Q: The target is the Activator of Hsp90 ATPase homologue 1/2-like C-terminal domain-containing protein from Actinomycetes.

Target sequence: MTGVTQTGIEIDRTTSAQPEAVFAALSEPESFASWFGGADVDVPSERLAFEAVEGDSWRATMVLPDGNTIDWRGTFVRVDPPSRFDLTLTDMPGADAPEVLVTFSVFPADGGAALRMTQDTPDFPHEQKAATLEGWQLFLDEVLRIAESDG

Starting minibinder: SEEEKKEIEEKAKEYEKIISEFLKIAVKFKGPELIYLVLHYARQVRELEKMDEEEAKKAMKEIDKKLEELEKTIEALEQ

Predicted complex (target, then binder):
Amino acid sequence: MTGVTQTGIEIDRTTSAQPEAVFAALSEPESFASWFGGADVDVPSERLAFEAVEGDSWRATMVLPDGNTIDWRGTFVRVDPPSRFDLTLTDMPGADAPEVLVTFSVFPADGGAALRMTQDTPDFPHEQKAATLEGWQLFLDEVLRIAESDG
Amino acid sequence: SEEEKKEIEEKAKEYEKIISEFLKIAVKFKGPELIYLVLHYARQVRELEKMDEEEAKKAMKEIDKKLEELEKTIEALEQ
């Protein structure tokens, strides 16, 4: 069920794309750069380290329309193609910086797939969770567009 | 009408100022999804000029609502 939860947010989606295509759209570096960036943000490949191996770290740079940049990083917590892709993310430097857990579960459904996304942010106020939910809906629109276009 | 086109253009400029301020704060405090959300509404403001007047008025009503919601989120972040 899509909505704000006690621990953060949860989003459920369905798609005509196969589970493997959904997983690839989430996890492959070029696809990630496309949906994490969207139309107005560049995620340059030369500053992207996003090889989905469980236990490895990742990093990416957003270049905003005004030229400012944000450096994102995290860890791949679980990589189980095609059904599960969990990672953390933060923009804060340092090994001890708090990181947000994001999970993706992909299931076969009705000739295509069902996707469940969660983000674990129990300390966010309700308004922040609601904005996070709306923002992730837009990211997932792009993920599914990529998965359904077969690349 | 020409008068309605000028009103839409003036409102779009107002929205651009508000969104620019929200983007600065979203960059400072929060995650990539919030940045994307703010940029999504920036894109919708740019699309107002391509809409007929009825579509633009509907979009501006929705943009007004969403900017109020974003303001509450931003205020919660800045405390």
């Amino acid at each position: 069920m899509t909505g704000v939860t006690q621990t953060g947010i949860e989003i459920d989606r369905t798609t005509s794309a196969q589970p493997e295509a959904v997983f690839a759209a989430l996890s492959e570096p070029e696809s990630f750069a496309s949906w994490f960036g969207g139309a107005d943000v560049d995620v340059p490949s030369e500053r992207l380290a996003f090889e989905a191996v469980e236990g490895d770290s990742w990093r990416a740079t957003m270049v905003l329309p005004d030229g400012n940049t944000i450096d994102w990083r995290g860890t791949f917590v679980r990589v189980d193609p095609p059904s599960r892709f969990d990672l953390t993310l933060t923009d804060m430097p340092g090994a001890d910086a708090p990181e947000v857990l994001v999970t993706f579960s992909v299931f076969p459904a009705d000739g295509g797939a069902a996707l469940r996304m969660t983000q674990d942010t129990p300390d966010f106020p309700h308004e922040q969770k609601a904005a996070t939910l709306e923002g992730w809906q837009l990211f997932l629109d792009e993920v599914l567009r990529i998965a359904e276009s077969d690349g | 009408s020409e008068e309605e086109k000028k009103e839409i253009e003036e409102k779009a400029k107002e929205y651009e100022k508000i969104i620019s301020e929200f983007l600065k704060i979203a960059v400072k405090f929060k995650g990539p999804e919030l940045i994307y959300l703010v940029l999504h509404y920036a894109r919708q403001v740019r699309e107002l000029e391509k809409m007929d007047e009825e579509e633009a008025k509907k979009a501006m009503k929705e943009i007004d609502k969403k900017l109020e919601e974003l303001e509450k989120t931003i205020e919660a972040l800045e405390q």

A: All structures and outcomes here are computed predictions, plausible but not verified by measurement.

Q: Binder P32, on helix 2, nestles against target F36, M62, W72 and L89. If I introduce P32->L, does predicted binding go down?

A: Yes, it drops, and the binder no longer has a reliable placement. Proline's compact ring may suit this hydrophobic pocket and the start of the helix better than leucine does. The starting design remains the baseline.

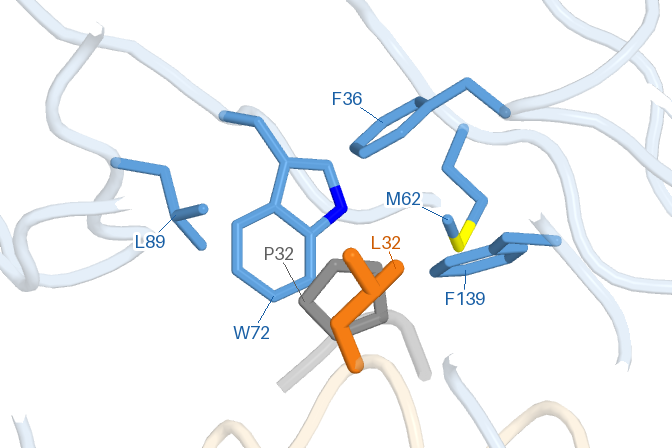
P32->L beside target F36, M62, W72, L89 and F139, with the old side chain gray, the new one orange and the target's residues blue. Each close-up shows one of several predicted models, with close polar atoms joined by dashes; a bond that most other predictions lack is treated as absent in the text.

Q: Binder E33 hydrogen-bonds to target T132 and touches G135, W136 and F139; binder L39 meets target D40 and P65. Is the E33->F/L39->E variant a weaker or stronger predicted partner?

A: Weaker, it appears, with an uncertain binding position. Phenylalanine may crowd the target helix, or glutamate may repel target D40. Neither is kept.

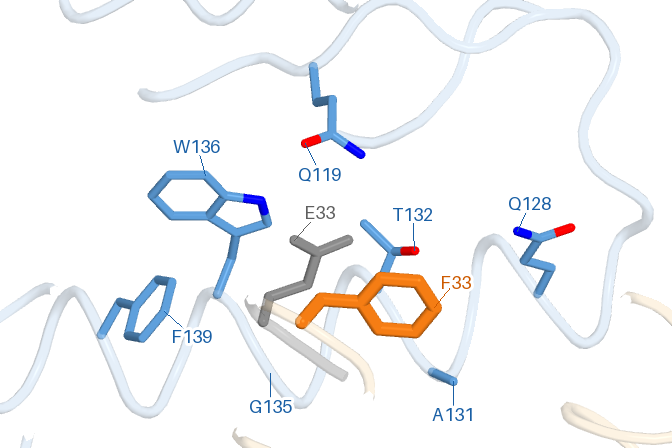
E33->F, laid onto the earlier design's pose, near target T132, G135, W136 and F139.

Q: Binder P32 occupies its pocket, while binder D52, in a loop, has no lasting target contact. Choose one label for P32->I/D52->S: beneficial, detrimental, or neutral.

A: Detrimental, by prediction. No convincing complex emerges. Losing proline is the likelier cause, though it is not isolated here.

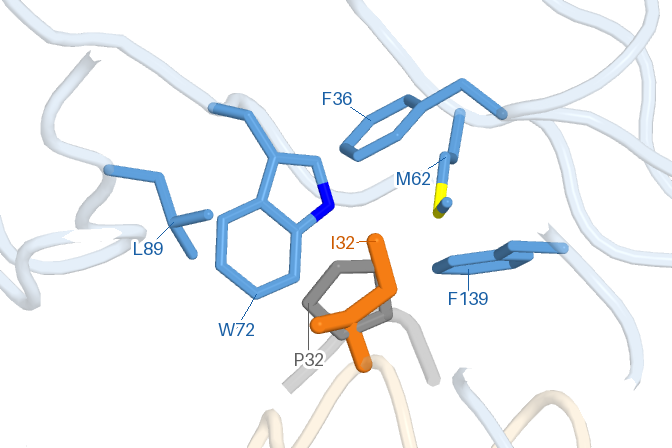
P32->I among target F36, M62, W72, L89 and F139.

Q: Binder R43 touches target A39 and forms a salt bridge with D40. Binder L77, on helix 3, rests against target Q128. How does R43->Y/L77->F alter predicted recognition?

A: Recognition worsens, and the docking becomes doubtful. Either aromatic ring could be a poor fit at these partly polar sites, so the baseline stands.

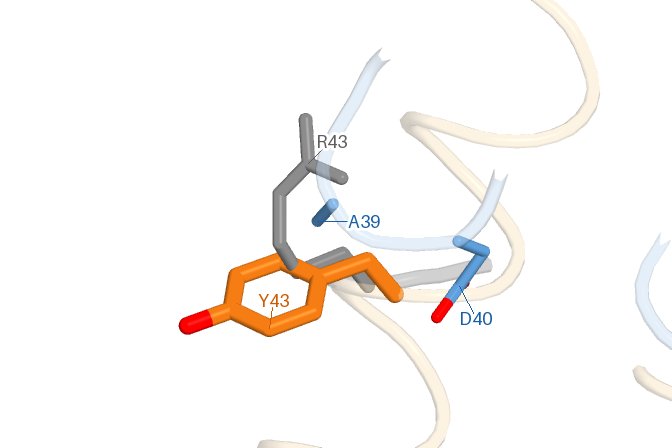
R43->Y next to target A39 and D40.

Q: Binder R43 again starts beside target A39 and D40. Is R43->K alone predicted to be deleterious?

A: No, it is neutral. Lysine only grazes target A39 and loses the salt bridge, while binder Y36 and L39 lose touch with target G37 and D40, respectively. That bridge seems dispensable, at least while the positive charge remains. The baseline keeps arginine.

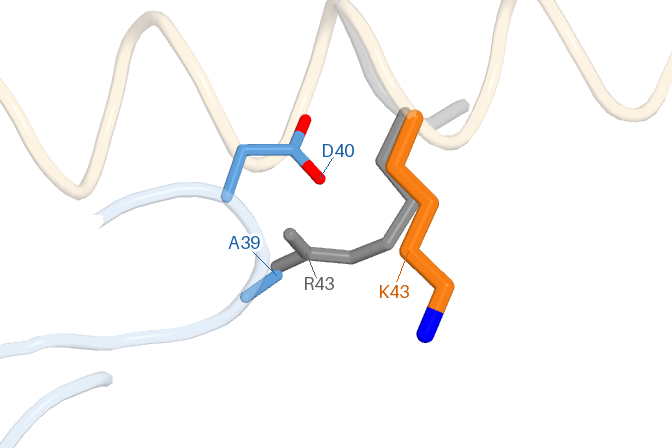
R43->K next to target A39 and D40.

Q: Binder L77 leans on target Q128. If I introduce L77->M, does predicted binding go down?

A: No, it goes up. Methionine still meets Q128, and binder A76 now reaches target P125. The flexible side chain may let the end of helix 3 settle closer. This becomes the baseline.

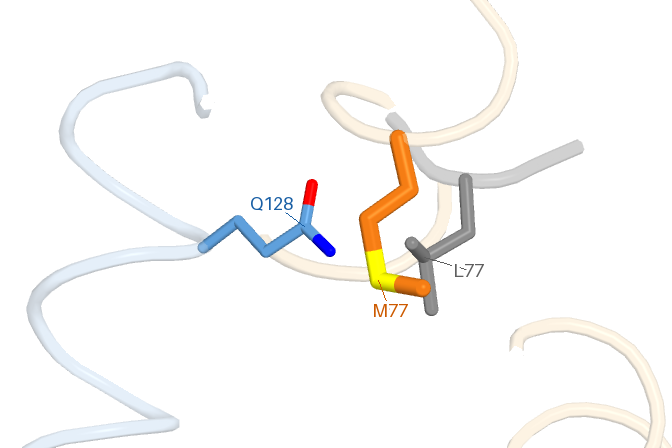
L77->M against target Q128.

Q: In this baseline, binder P32 contacts target F36, W72, L89 and F139. Is the P32->L variant now a weaker or stronger partner?

A: Much weaker, it appears. Again the prediction cannot place the binder with confidence, suggesting that hydrophobicity alone cannot replace proline's shape.

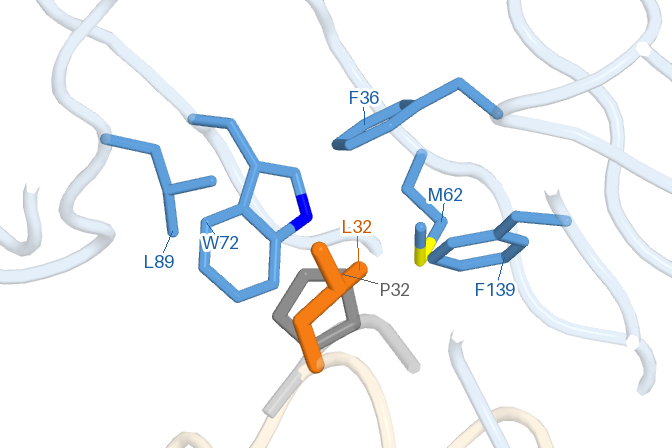
P32->L among target F36, M62, W72, L89 and F139.

Q: Binder Y36 lies against target G38, L138 and F139. Binder T73 touches target E127 and A131 and hydrogen-bonds to the E127 backbone. Is Y36->R/T73->V beneficial, detrimental, or neutral?

A: Beneficial, by a large predicted margin. Arginine retains target L138 and F139, valine trades the hydrogen bond for added contact with Q128, and binder K30 reaches target W72. Arginine's charge may suit this acidic target, and valine may cover the target helix better, but their shares cannot be separated. Both enter the baseline.

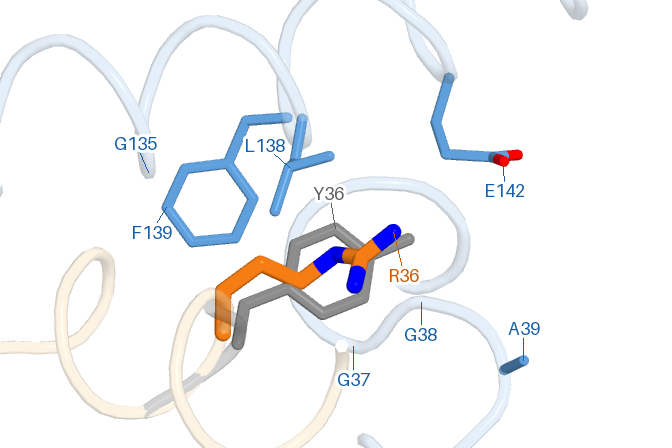
Y36->R near target G38, G135, L138, F139 and E142.

Q: Binder G31, in the loop before helix 2, just brushes target W72. Binder E33 hydrogen-bonds to target T132 beside W136, and binder M77 meets target Q128. How does G31->D/E33->G/M77->L alter recognition?

A: Predicted recognition improves. Aspartate touches target F124 and hydrogen-bonds to Q128 and T132, glycine skims the target helix, and leucine keeps Q128. Binder P32 shifts from target F36 toward F139, and binder R36 gains target G135. Plausibly glycine makes room while aspartate takes over the polar anchoring. All three are carried into the baseline.

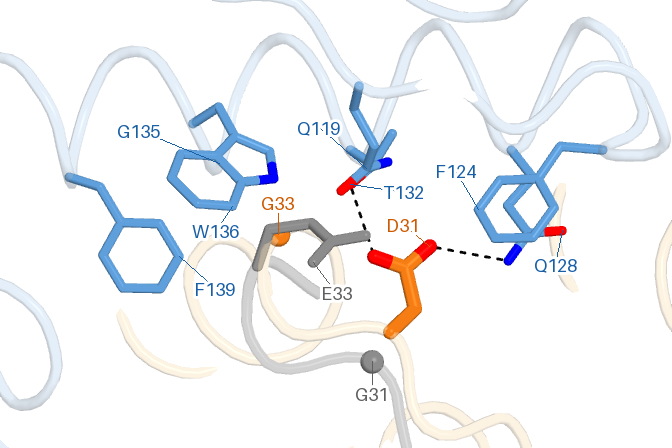
E33->G and G31->D near target F124, Q128, T132 and W136.

Q: Binder G33 makes only glancing contact with target A131, T132, G135, W136 and F139. Is G33->R deleterious?

A: Yes, severely so in the prediction. Arginine hydrogen-bonds to target Q119 and presses against T132 and W136. However, binder K30 loses a salt bridge to target D91, binder D31 its bond to target T132, and binder P32 its contact with target F139. The bulk probably pries its neighbours away, so glycine stays.

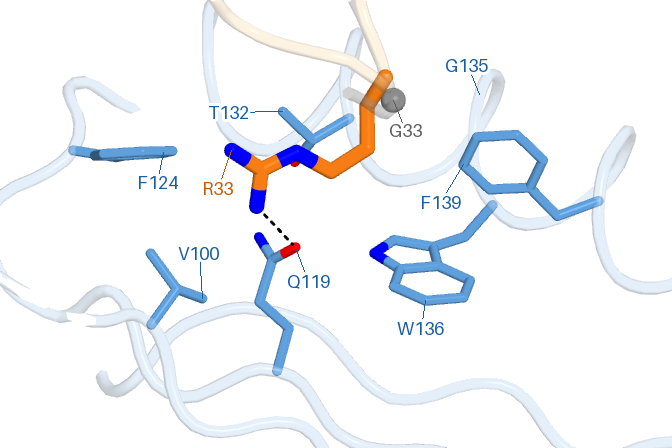
G33->R near target Q119, T132, W136 and F139.

Q: Binder D31 touches target F124 and bonds to Q128 and T132; binder R46 pairs with target D40; binder L77 meets target Q128. If I introduce D31->Q/R46->K/L77->F, does predicted binding go down?

A: Yes, it drops sharply. Glutamine keeps F124 but neither hydrogen bond, and lysine lets go of D40. Phenylalanine adds F124, yet binder A76 leaves target P125. The lost polar links may outweigh the extra packing, though no single substitution can be blamed.

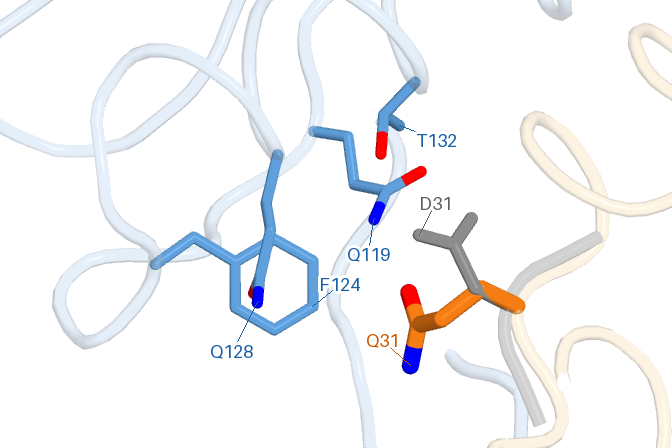
D31->Q near target F124, Q128 and T132.

Q: Binder R43 bridges to target D40, and binder V73 covers target E127 and Q128. Is the R43->H/V73->N variant a weaker or stronger predicted partner?

A: Far weaker, it appears. Histidine still hydrogen-bonds to D40, but asparagine holds only E127, and binder L77 replaces binder A76 against target P125. Helix 3 may sit poorly without valine, although the lost charge at binder position 43 could also matter.

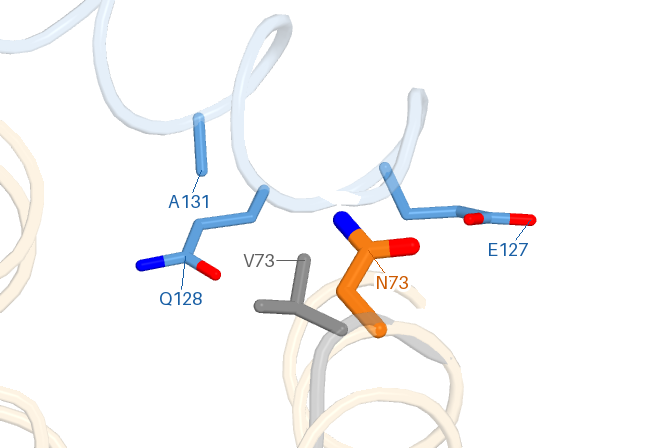
V73->N beside target E127, Q128 and A131.

Q: Binder K72 scarcely reaches target E127, while binder V73 sits on target E127 and Q128. Which label fits K72->R/V73->R: beneficial, detrimental, or neutral?

A: Strongly detrimental, by prediction. Binder R72 finds no stable partner. Binder R73 touches target A130 and A131 and forms salt bridges with E127 and E134, but binder K66 loses its own bridge to E134 and binder A76 leaves target P125. The long side chain may displace helix 3.

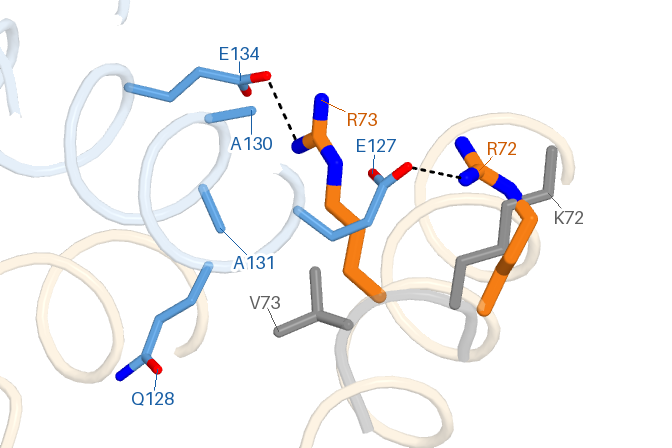
V73->R and K72->R near target E127, A130, A131 and E134.

Q: Binder R36 lies along target G135, L138 and F139, and binder E69 sits near the like-charged target E134. How does R36->K/E69->G alter recognition?

A: Predicted recognition is essentially unchanged. Lysine keeps arginine's contacts, suggesting that either long, basic side chain serves. Glycine removes the repulsion, but binder K66 loses its bridge to target E134, perhaps cancelling any gain. Neither is adopted.

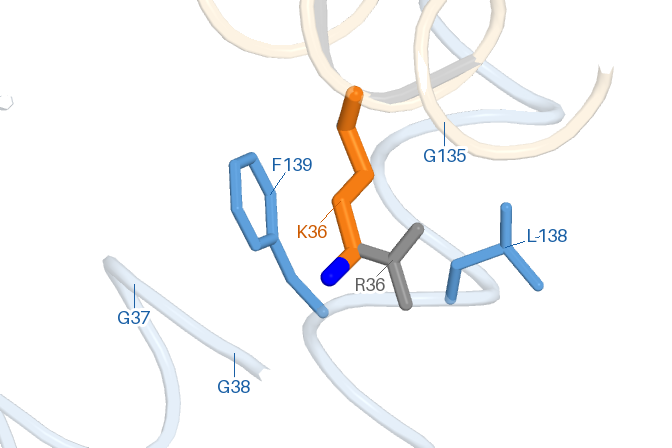
R36->K beside target G135, L138 and F139.

Q: Binder D31 bonds to target Q128 and T132, binder P32 contacts target W72 and F139, and binder G33 skims the target helix. Is D31->S/P32->I/G33->E deleterious?

A: Yes, highly deleterious in the prediction. Isoleucine adds target F36, M62 and L89, and glutamate hydrogen-bonds to Q119 and W136, but serine holds nothing steadily. Binder R36 and A76 also lose target G135 and P125, respectively. Filling the pocket apparently cannot compensate for disturbing this turn.

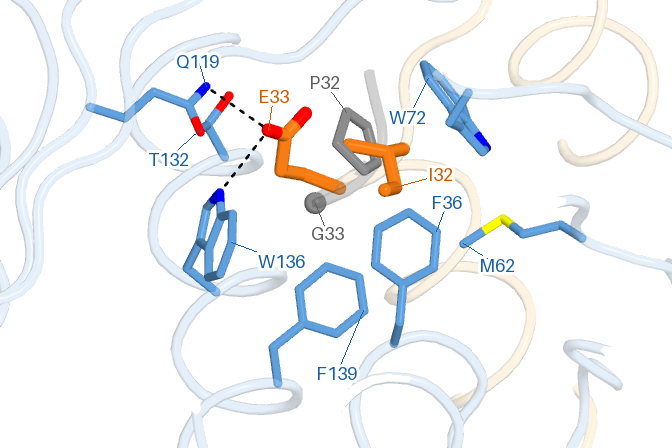
P32->I and G33->E near target F36, M62, W72, Q119 and W136.

Q: Binder L23, on helix 1, has no persistent target contact. If I introduce L23->I, does predicted binding go down?

A: No, it holds steady. Isoleucine also stays clear of the target, as expected for a conservative change outside the interface. The baseline keeps leucine.

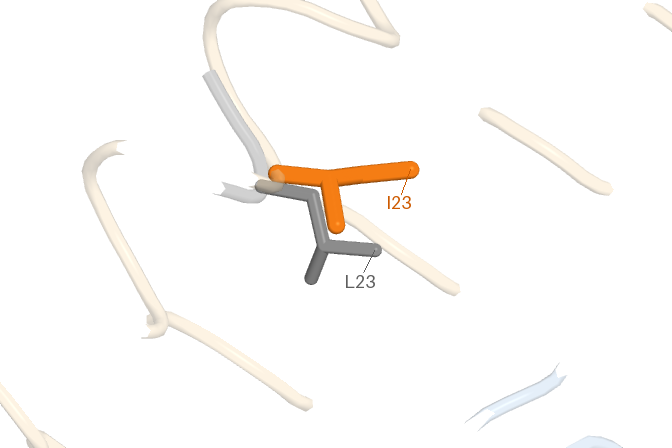
L23->I, with no target residue close enough to be drawn.

Q: Binder D31 engages target F124, Q128 and T132, and binder P32 meets target W72 and F139. Is the D31->H/P32->N variant a weaker or stronger predicted partner?

A: Much weaker, it appears. Histidine preserves the hydrogen bonds, but asparagine retains only W72, and binder A76 loses target P125. A polar residue in the aromatic pocket is the likelier problem, although histidine may contribute.

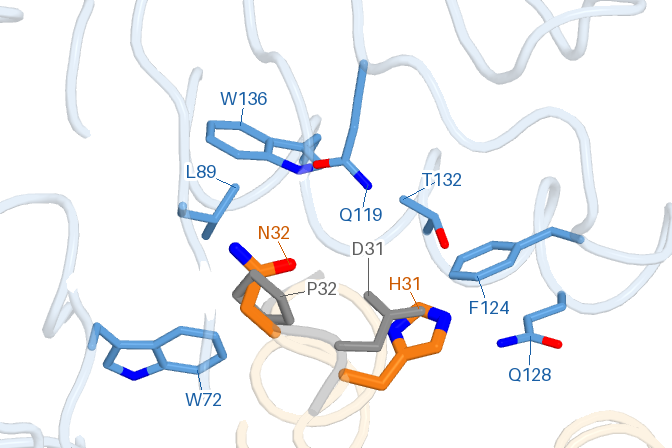
P32->N and D31->H near target W72, F124, Q128 and T132.

Q: Binder L39 touches target P65. Is L39->M beneficial, detrimental, or neutral?

A: Neutral, by prediction. Methionine keeps P65 and adds target V41, while binder P32 regains target F36. These contacts bring no clear benefit, so leucine stays.

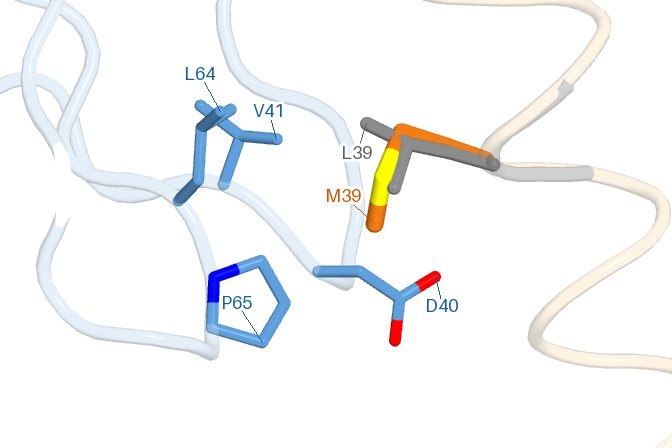
L39->M near target D40, V41, L64 and P65.

Q: Binder L37 rests on target A131 and E134, binder R43 pairs with target D40, and binder E69 lies near target E134. How does L37->Y/R43->F/E69->K alter recognition?

A: Predicted recognition worsens greatly. Tyrosine keeps leucine's partners, neither phenylalanine nor lysine holds the target, and binder A76 loses target P125. Crowding by tyrosine or the missing charge beside D40 could be responsible; the contacts do not settle it.

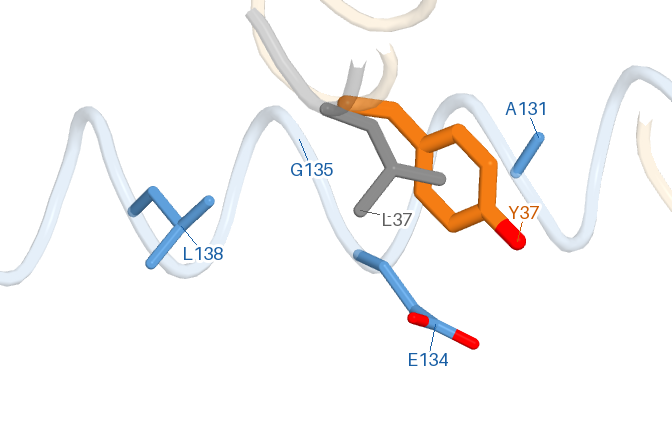
L37->Y beside target A131, E134, G135 and L138.

Q: Which design is best overall?

A: The baseline carrying G31->D/E33->G/Y36->R/T73->V, with leucine restored at position 77. It is predicted to bind far better than the starting design, with a confidently modelled interface.

Final sequence: SEEEKKEIEEKAKEYEKIISEFLKIAVKFKDPGLIRLVLHYARQVRELEKMDEEEAKKAMKEIDKKLEELEKVIEALEQ

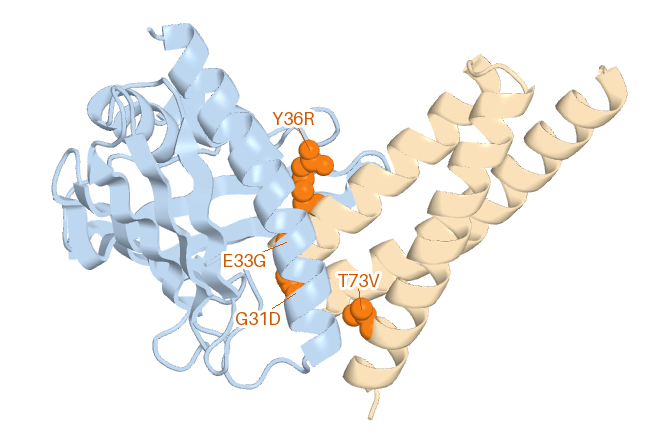
The whole final complex, with the target pale blue, the binder pale orange and side chains that differ from the start as orange spheres.

Q: What does this target want from a binder?

A: The predictions favor a compact turn into helix 2: binder D31 hydrogen-bonding to target Q128 and T132, binder P32 against target W72 and F139, and binder G33 leaving room for the target helix. Proline and glycine have the most direct support, since replacing either alone is costly.

They also favor a long, basic residue at binder position 36, over target L138 and F139, and a small hydrophobic one at 73, against target E127 and Q128, though the gain comes from changing both together. Binder positions 39 and 77 accept leucine or methionine. Positive charges at binder positions 43 and 46 complement target D40, while binder K30 and K66 pair with target D91 and E134.

Avoid replacing the proline or putting bulk at binder position 33. Be wary of asparagine or arginine at 73 and aromatic rings at 37, 43 and 77, though these appear only in combinations. Added contacts tend not to improve predicted binding when they unseat existing ones.